A phenylalanine set in a loop of small and polar residues is the most distinctive feature of this site on the target, a DUF3168 domain-containing protein from Limosilactobacillus. The binder is a 93-residue minibinder. All structures and effects described here are computed predictions, assessed at the interface, and none is measured.

Target sequence: MPPSVALYSAIVKAINSIGVDTYSASQDIEGMSLPICRVQLLTSSSTNQFSNARQYEHTFQLDVVTAQDGLEQGLIIAYMIMRQLRQITVEGYLAQINGEPSMSSMVDSSTNRILNRQIIRVNYDIIEDTAF

Starting binder: GKLTAEVVSVTIEPNDDGDYDVTVDVEVTDDDDNGKTKRYSGTGTFQEGDTSRRAFIKVYDDRTNKYLVLVAVTQDSDGTVRTRVYIAKDDNQ

Structure prediction before any mutation:
């Protein structure tokens, strides 16, 4: 299992553990019941700094989407997600969050409908043993 | 030269921020330097969480600032402490 897939799965499990439906960023969310969380892999790189392991860095973006009157709900959900992101277990890998997750909040008013969106960005270091 | 390393101690102590400071001592052996062994230290932090705690601790030669090893320290919910050591490659010139 690639490290990006293992990490994606662990992130989705963490979000589901708090009871929020989670979708990939490519899925159309029209007509879905809010709240939801969308997950997107932003960057993936390998630094290969170790003789006996491979190291990967992955940055993910998570969008918490709530209805017009759901700002407080969205802020609460984002807080709970950020706590869970620090404690994830990635099967087959040693993983650690790199720094603190960031969060920004915006209002999406591209139509006459207003949605609240909390944008979380998180970076992970992942280590895969190769020489043992 | 090729390095090898072994963790010789892990110290976990509470800090003023309500977290835990983690200090590792490692012995690093340079096979190309007649197998000489030197001791180095590194410090990182656990955060108190609901599950296992983890720290990736970078260990540098304090004289040259050369990156030597990374120590992954995991403390499970039952208090068991496990370590893994990863040897940094020499940087390109």
């Amino acid at each position: 299992m690639p490290p990006s897939v293992a990490l994606y799965s662990a992130i989705v499990k963490a979000i589901n553990s708090i009871g929020v439906d989670t979708y990939s960023a490519s899925q159309d969310i029209e007509g879905m019941s809010l709240p939801i969380c969308r997950v997107q892999l932003l960057t993936s790189s390998s630094t290969n700094q170790f003789s006996n392991a491979r190291q990967y860095e992955h940055t993910f973006q998570l969008d918490v989407v709530t209805a017009q009157d759901g700002l407080e709900q969205g802020l609460i959900i984002a807080y709970m997600i950020m706590r869970q992101l620090r404690q994830i277990t990635v099967e087959g890998y040693l993983a650690q969050i790199n720094g603190e997750p960031s969060m920004s909040s915006m209002v999406d008013s591209s139509t006459n409908r207003i949605l609240n969106r909390q944008i979380i960005r998180v970076n992970y270091d992942i280590i895969e043993d190769t020489a043992f | 030269g090729k390095l090898t390393a072994e963790v010789v101690s892990v110290t976990i102590e509470p800090n003023d921020d309500g977290d835990y400071d983690v200090t590792v001592d490692v012995e690093v052996t340079d096979d190309d330097d007649n197998g000489k062994t030197k001791r180095y230290s590194g410090t990182g932090t656990f955060q108190e969480g609901d599950t296992s705690r983890r720290a990736f601790i970078k260990v540098y030669d304090d004289r040259t600032n050369k990156y030597l090893v990374l120590v992954a320290v995991t403390q499970d919910s039952d208090g068991t402490v496990r370590t893994r050591v990863y040897i940094a490659k020499d940087d390109n010139q």

At the outset, binder Y67, L70, Y86 and K89 gather around that phenylalanine, target F50, while the backbone of binder strand 6 and the following loop hydrogen bonds to target Q49, S51 and N52. Binder F56, on strand 4, shares the target's hydrophobic L94 and I127 with Y86, and binder R84 forms a salt bridge with target D129. This design is the first lead, and each variant is built on the current lead and compared with it.

According to the structural model, T51P/A55Q leaves binding essentially unaffected. The proline brings a binder loop position into contact with target Q87, while the glutamine on strand 4 only grazes target Q96, as the alanine does. Neither change is kept.

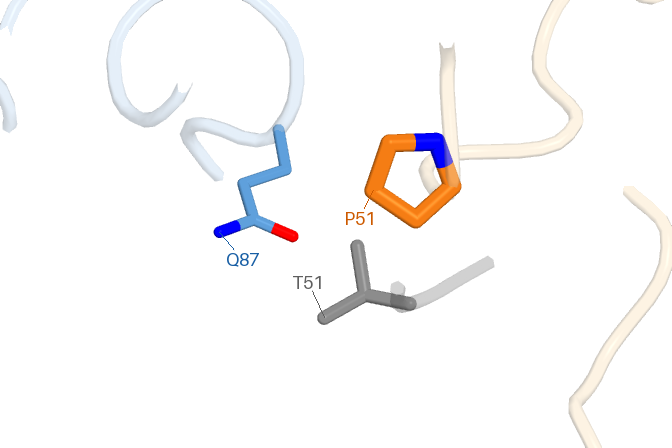
T51P beside target Q87, with the old binder laid onto the new pose, the old side chain in gray, the new one in orange and the target residue in blue. The close-ups each come from a single predicted structure, whose polar contacts are dashed; a bond that most other predictions lack is treated as absent in the text.

With D50N, the binder's predicted hold on the target is about the same. Replacing the loop carboxylate with a neutral amide turns a glancing contact with target Q87 into a fuller one. The negative charge seems to contribute little at this stage, and the starting design remains the lead.

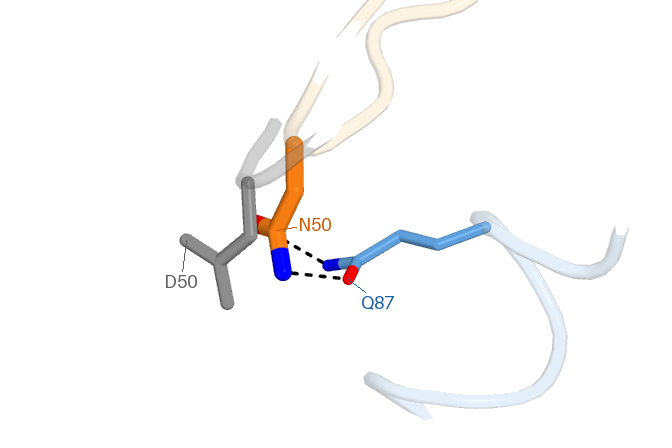
D50N beside target Q87.

The L70I/V85F variant probably binds the target worse. In the lead, L70 on strand 5 rests against target F50 and I127, and V85 on strand 6 bonds to target N52 through its backbone. The variant cannot be placed reliably on the target, so its contacts are unknown. Either the altered branching or the added ring might disturb the fit, and both are discarded.

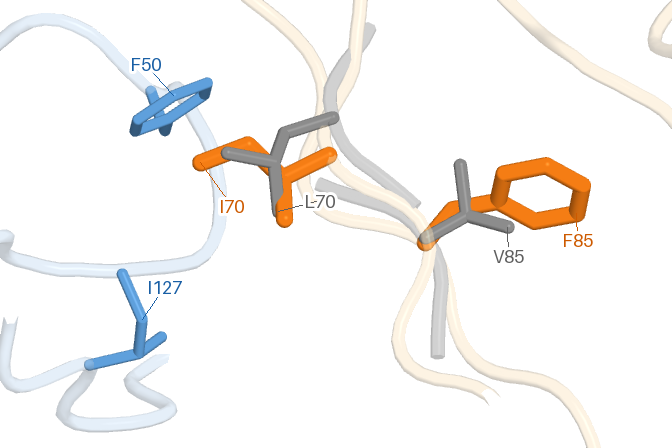
L70I/V85F with target F50 and I127.

With Q47D/R84F/K89S, the modelled binder appears to bind about as tightly. Binder F84 trades the salt bridge with target D129 for nonpolar contact with L94 and F132. The shorter D47 only brushes target R86, and S89 gives up the lysine's packing and its backbone bond to target Q49, although binder N92 now bonds to that backbone. Gains and losses may cancel, and the lead stands.

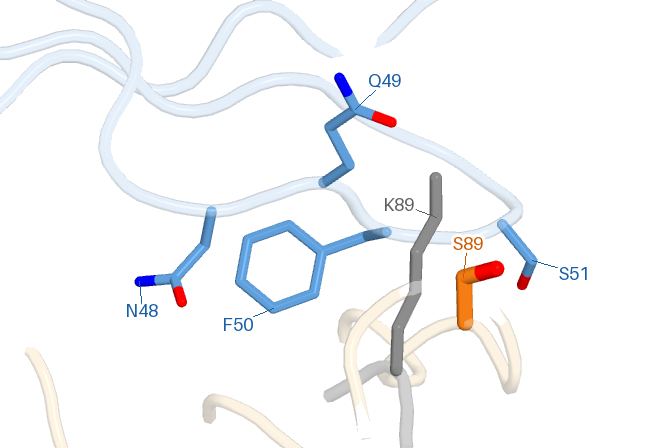
K89S with target N48, Q49, F50 and S51.

I87Y is predicted to strengthen binding, and this variant becomes the current lead. Both residues hydrogen bond to target S51 and N52 through the backbone of strand 6. Across the interface, binder R54 gains contact with target L94 but loses its bond to A95, and binder F56 loses a backbone bond to target Q96 and contact with D125. These shifts do not readily explain the tyrosine's advantage.

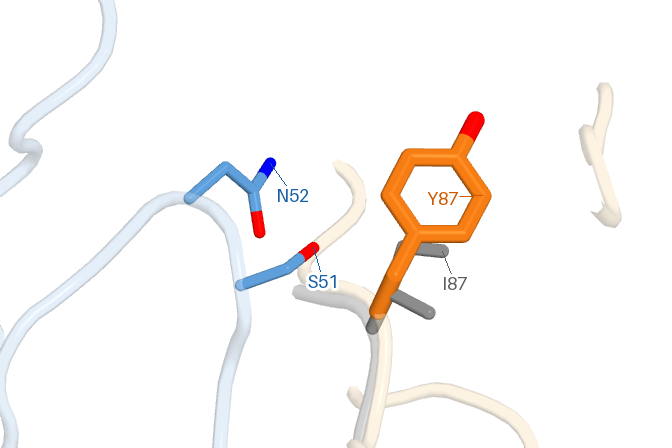
I87Y with target S51 and N52.

In the structural model, S52P increases binding and is carried forward. Neither serine nor proline makes lasting contact with the target, but their neighbours rearrange. Binder Q47 leaves target Q96 and I97 to hydrogen bond with R86, while binder D50 gains a salt bridge to target R86 and a hydrogen bond to Q96. Proline restricts the backbone and may hold the loop in a shape that presents these polar groups better.

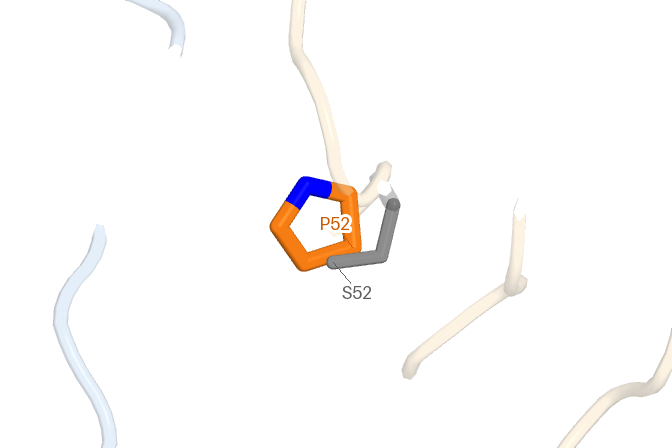
S52P, with the old binder laid onto the new pose and no target residue near enough to draw.

With Y87W, the binder's computed hold on the target loosens sharply. The backbone bonds to target S51 and N52 persist, so the contacts leave the loss unexplained. The larger indole may be harder to accommodate beside this target loop, and the lead keeps its tyrosine.

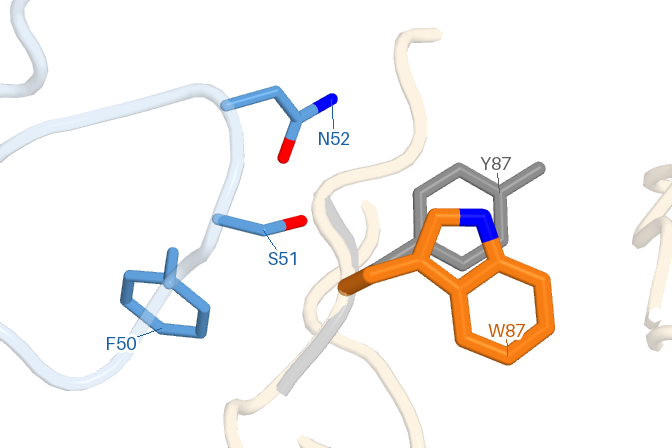
Y87W with target F50, S51 and N52.

The R54K/F56I variant is expected to bind far worse, and it has no dependable bound arrangement. In the current lead, R54 hydrogen bonds to target A95 and Q96, and F56 lies across target L94, Q96, D125 and I127. Lysine retains the charge without the broad guanidinium group, and isoleucine is hydrophobic without a flat ring. Shape may therefore matter on strand 4, though the two effects cannot be separated. Neither change is retained.

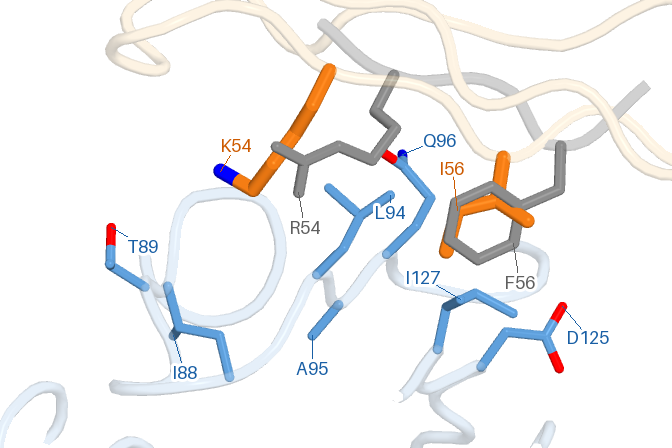
R54K/F56I with target residues including L94, A95, Q96, D125 and I127.

With T51P/Y87I, the binder appears much less tightly bound in the model, and the lead is unchanged. Binder T51 by now touches target Q87 and shares a backbone hydrogen bond with target R86. Proline, which lacks an amide hydrogen, keeps neither contact, and binder D50 and R54 also lose polar interactions. I87 preserves the bonds to target S51 and N52 but reverses an earlier favorable change, so the loss cannot be assigned to the proline alone.

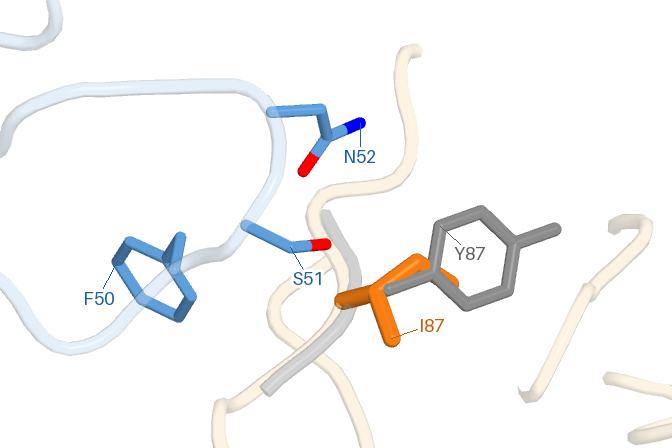
Y87I with target F50, S51 and N52.

D50E/F56V is predicted to weaken binding greatly and is set aside. Despite having the same charge, binder E50 loses the aspartate's links to target R86 and Q96, and binder Q47 and T51 also release R86. The small V56 still reaches target L94 and Q96 but no longer D125 or I127. Binder L70 and A72 pick up contacts with that hydrophobic patch, apparently without making up for the combined losses.

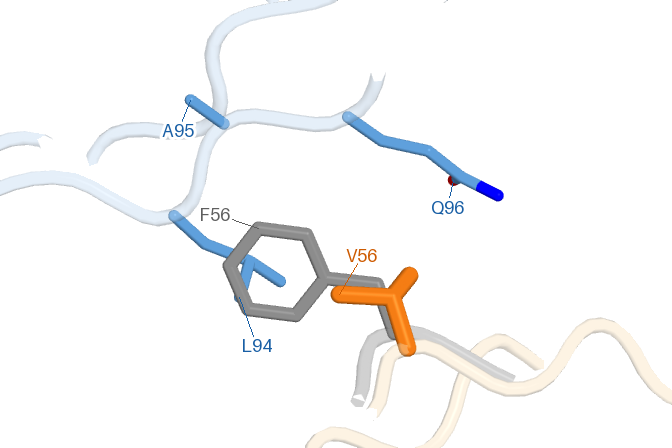
F56V with target L94, A95 and Q96, the old binder laid onto the new pose.

According to the model, D50Y/R54F/F56N decreases binding. Binder Y50 lies against target R86 and I97 in place of the aspartate's polar bonds, and F54 touches target Q96 but cannot make the arginine's bond to A95. Binder N56 hydrogen bonds to target Q96 while withdrawing from L94 and I127. Lost hydrophobic cover is one plausible cause among several, and the lead stays as it is.

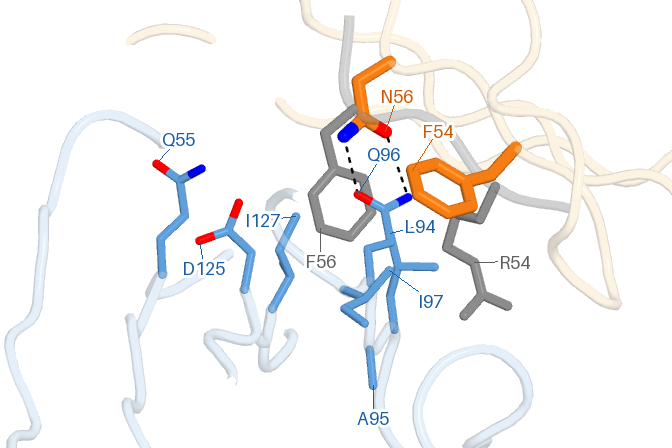
R54F/F56N with target residues including L94, A95, Q96 and I127.

With Q47E, the predicted hold on the target is practically unchanged. The hydrogen bond to target R86 becomes a salt bridge, but the new carboxylate also sits near target E100. Repulsion from that acid may offset the attraction to the arginine, and the change is not adopted.

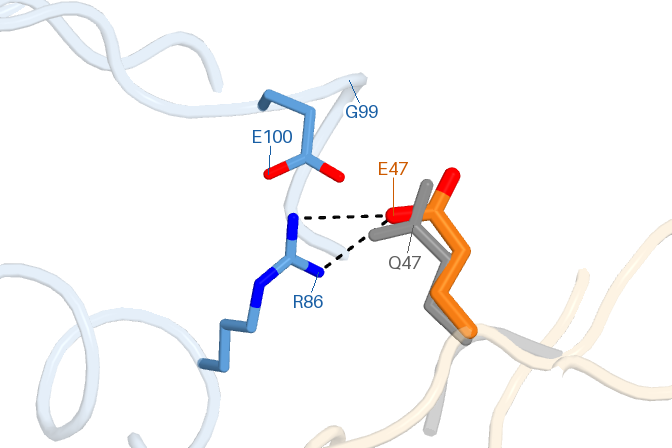
Q47E with target R86, G99 and E100.

The Q47H/D50R variant is expected to bind better and becomes the current lead. Binder H47 gives up the bond to target R86 and finds no regular partner. Binder R50 loses the aspartate's interactions but lies along target R86 and I97, hydrogen bonds to the backbone of G99 and forms a salt bridge with E100. Arginine's long stem and positive tip seem well suited to this surface, although its effect is not isolated from that of the histidine.

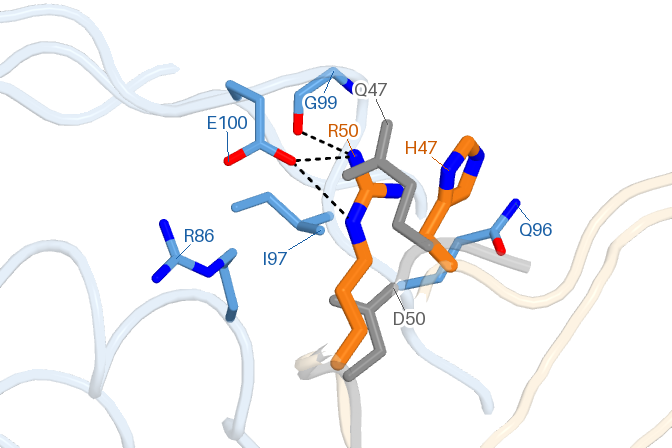
Q47H/D50R with target R86, Q96, I97, G99 and E100.

With L70V/Y87V, the modelled binder appears to bind far less tightly, and its position on the target is uncertain. Valine shortens the side chain with which binder L70 reaches target F50, and it removes the ring at binder position 87, beside target S51 and N52. Either loss could undermine the grip on this target loop. The lead retains both original residues.

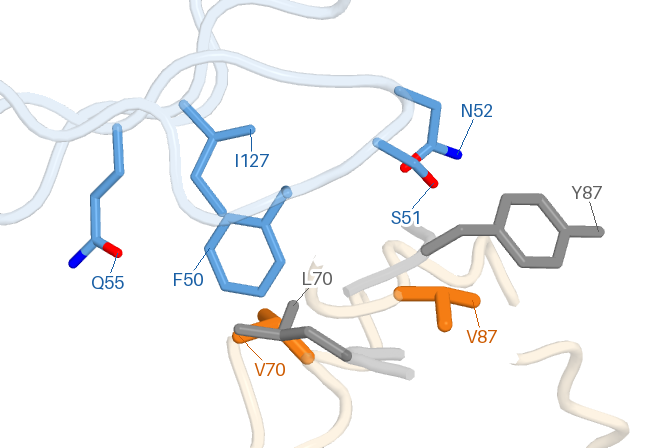
L70V/Y87V with target F50, S51, N52, Q55 and I127.

S41T/E48D/A88T is predicted to strengthen binding, and all three changes pass into the lead. Binder positions 41 and 48 have no persistent target contact before or after. Where A88 only skims target Q49 and F50, the larger threonine settles against F50, and neighbouring binder K89 gains a hydrogen bond to the backbone of target N48. A closer fit around this loop is a reasonable explanation, but indirect effects of the other changes remain possible.

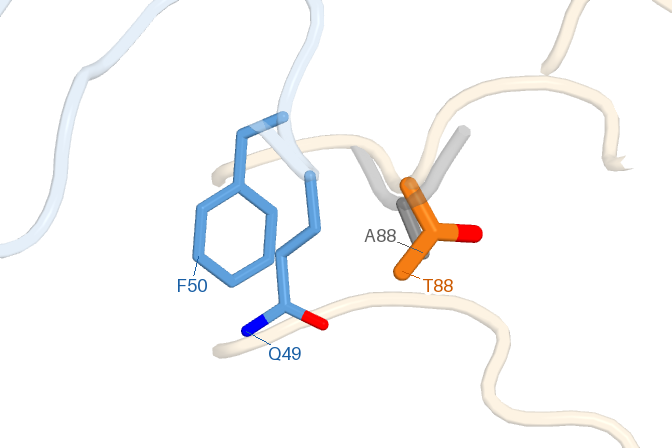
A88T with target Q49 and F50.

In the structural model, Y86P decreases binding severely and is rejected. The tyrosine spans target F50, N52, A53, L94 and I127 and hydrogen bonds to D129, whereas the proline variant yields no trustworthy complex. Proline removes both ring and hydroxyl, and it may also distort strand 6, whose backbone binds the target on either side of this position.

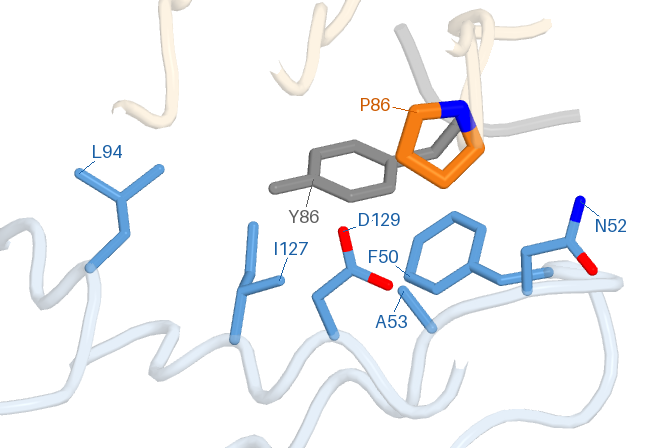
Y86P with target F50, N52, A53, L94, I127 and D129.

With R84K/Y87I, the computed hold on the target loosens, so the lead stands. Binder K84 preserves the salt bridge to target D129. Binder I87 still bonds to target S51 and N52 through its backbone but lacks the packing against N52 that the tyrosine makes in the current lead. This agrees with the earlier preference for tyrosine, though the lysine may share responsibility.

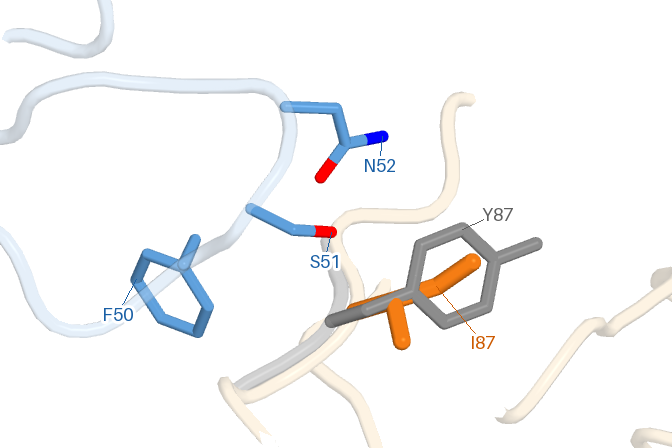
Y87I beside target F50, S51 and N52.

The K58Y variant probably binds worse, according to the prediction, and is not kept. The lysine on strand 4 has no stable target partner, while the tyrosine hydrogen bonds to target Q55, and binder R50 and L70 also gain contacts. However, binder Y67 leaves target F50, Y86 loses its bond to target D129, and Y87 no longer rests on target N52. The added ring seems to unsettle interactions worth more than those it brings.

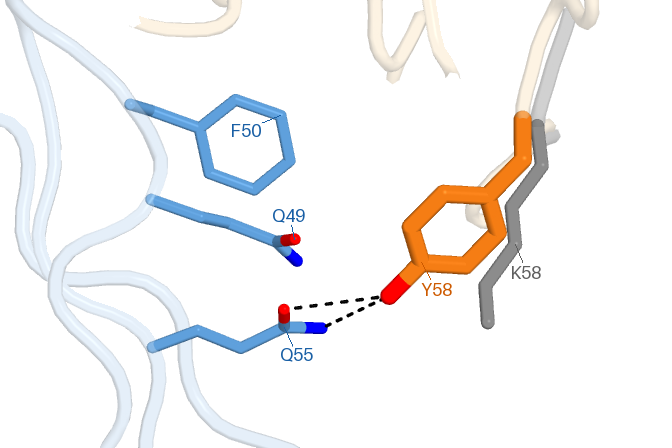
K58Y with target Q49, F50 and Q55.

With Y67L/Y87I, the binder appears less tightly bound in the model, and neither change is carried forward. Binder L67 still touches target F50, but binder T88 no longer does. I87 again keeps its backbone bonds while losing the packing against target N52, and binder F56 gains a backbone bond to target Q96. Since the reversal at position 87 could itself account for the decline, the cost of the leucine is unclear.

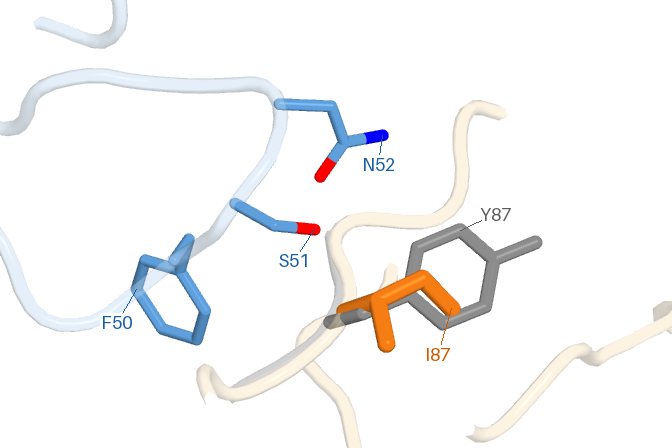
Y87I shown with target F50, S51 and N52.

The best design overall is the lead established by S41T/E48D/A88T. It carries S41T/Q47H/E48D/D50R/S52P/I87Y/A88T relative to the starting binder and is predicted to bind far better, with a confidently modelled interface.

Final binder: GKLTAEVVSVTIEPNDDGDYDVTVDVEVTDDDDNGKTKRYTGTGTFHDGRTPRRAFIKVYDDRTNKYLVLVAVTQDSDGTVRTRVYYTKDDNQ

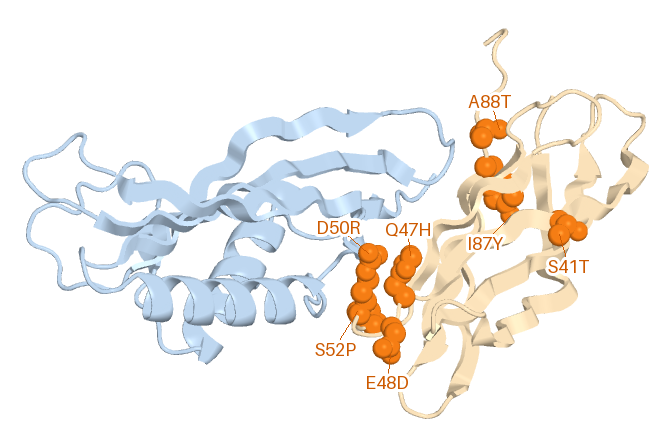
The final complex, with the target in pale blue, the binder in pale orange and the side chains that differ from the start as orange spheres.

For this target, the predictions favor a binder that surrounds F50 and covers the L94 and I127 patch. Binder Y86 joins these regions with its ring and hydrogen bonds to target D129. Binder Y67, L70, T88 and K89 supply further packing around F50, while the backbone at binder positions 85, 87 and 89 bonds to the same target loop. Tyrosine is preferred at 87 over both isoleucine and tryptophan. On strand 4, the favored pair is a flat hydrophobic ring at 56 and arginine at 54, although neither is tested alone. The salt bridge from binder R84 appears replaceable, at least alongside other changes.

Near target R86 and E100, the predictions favor a binder loop with proline at 52, a backbone hydrogen bond from T51 and, in company with H47, a long positive side chain at 50. They disfavor proline at binder position 86, tyrosine at 58, and combinations that replace F56 with a smaller residue or L70 with a beta-branched one. An added contact is not enough in itself, since it may bring like charges together or displace the packing already in place around target F50.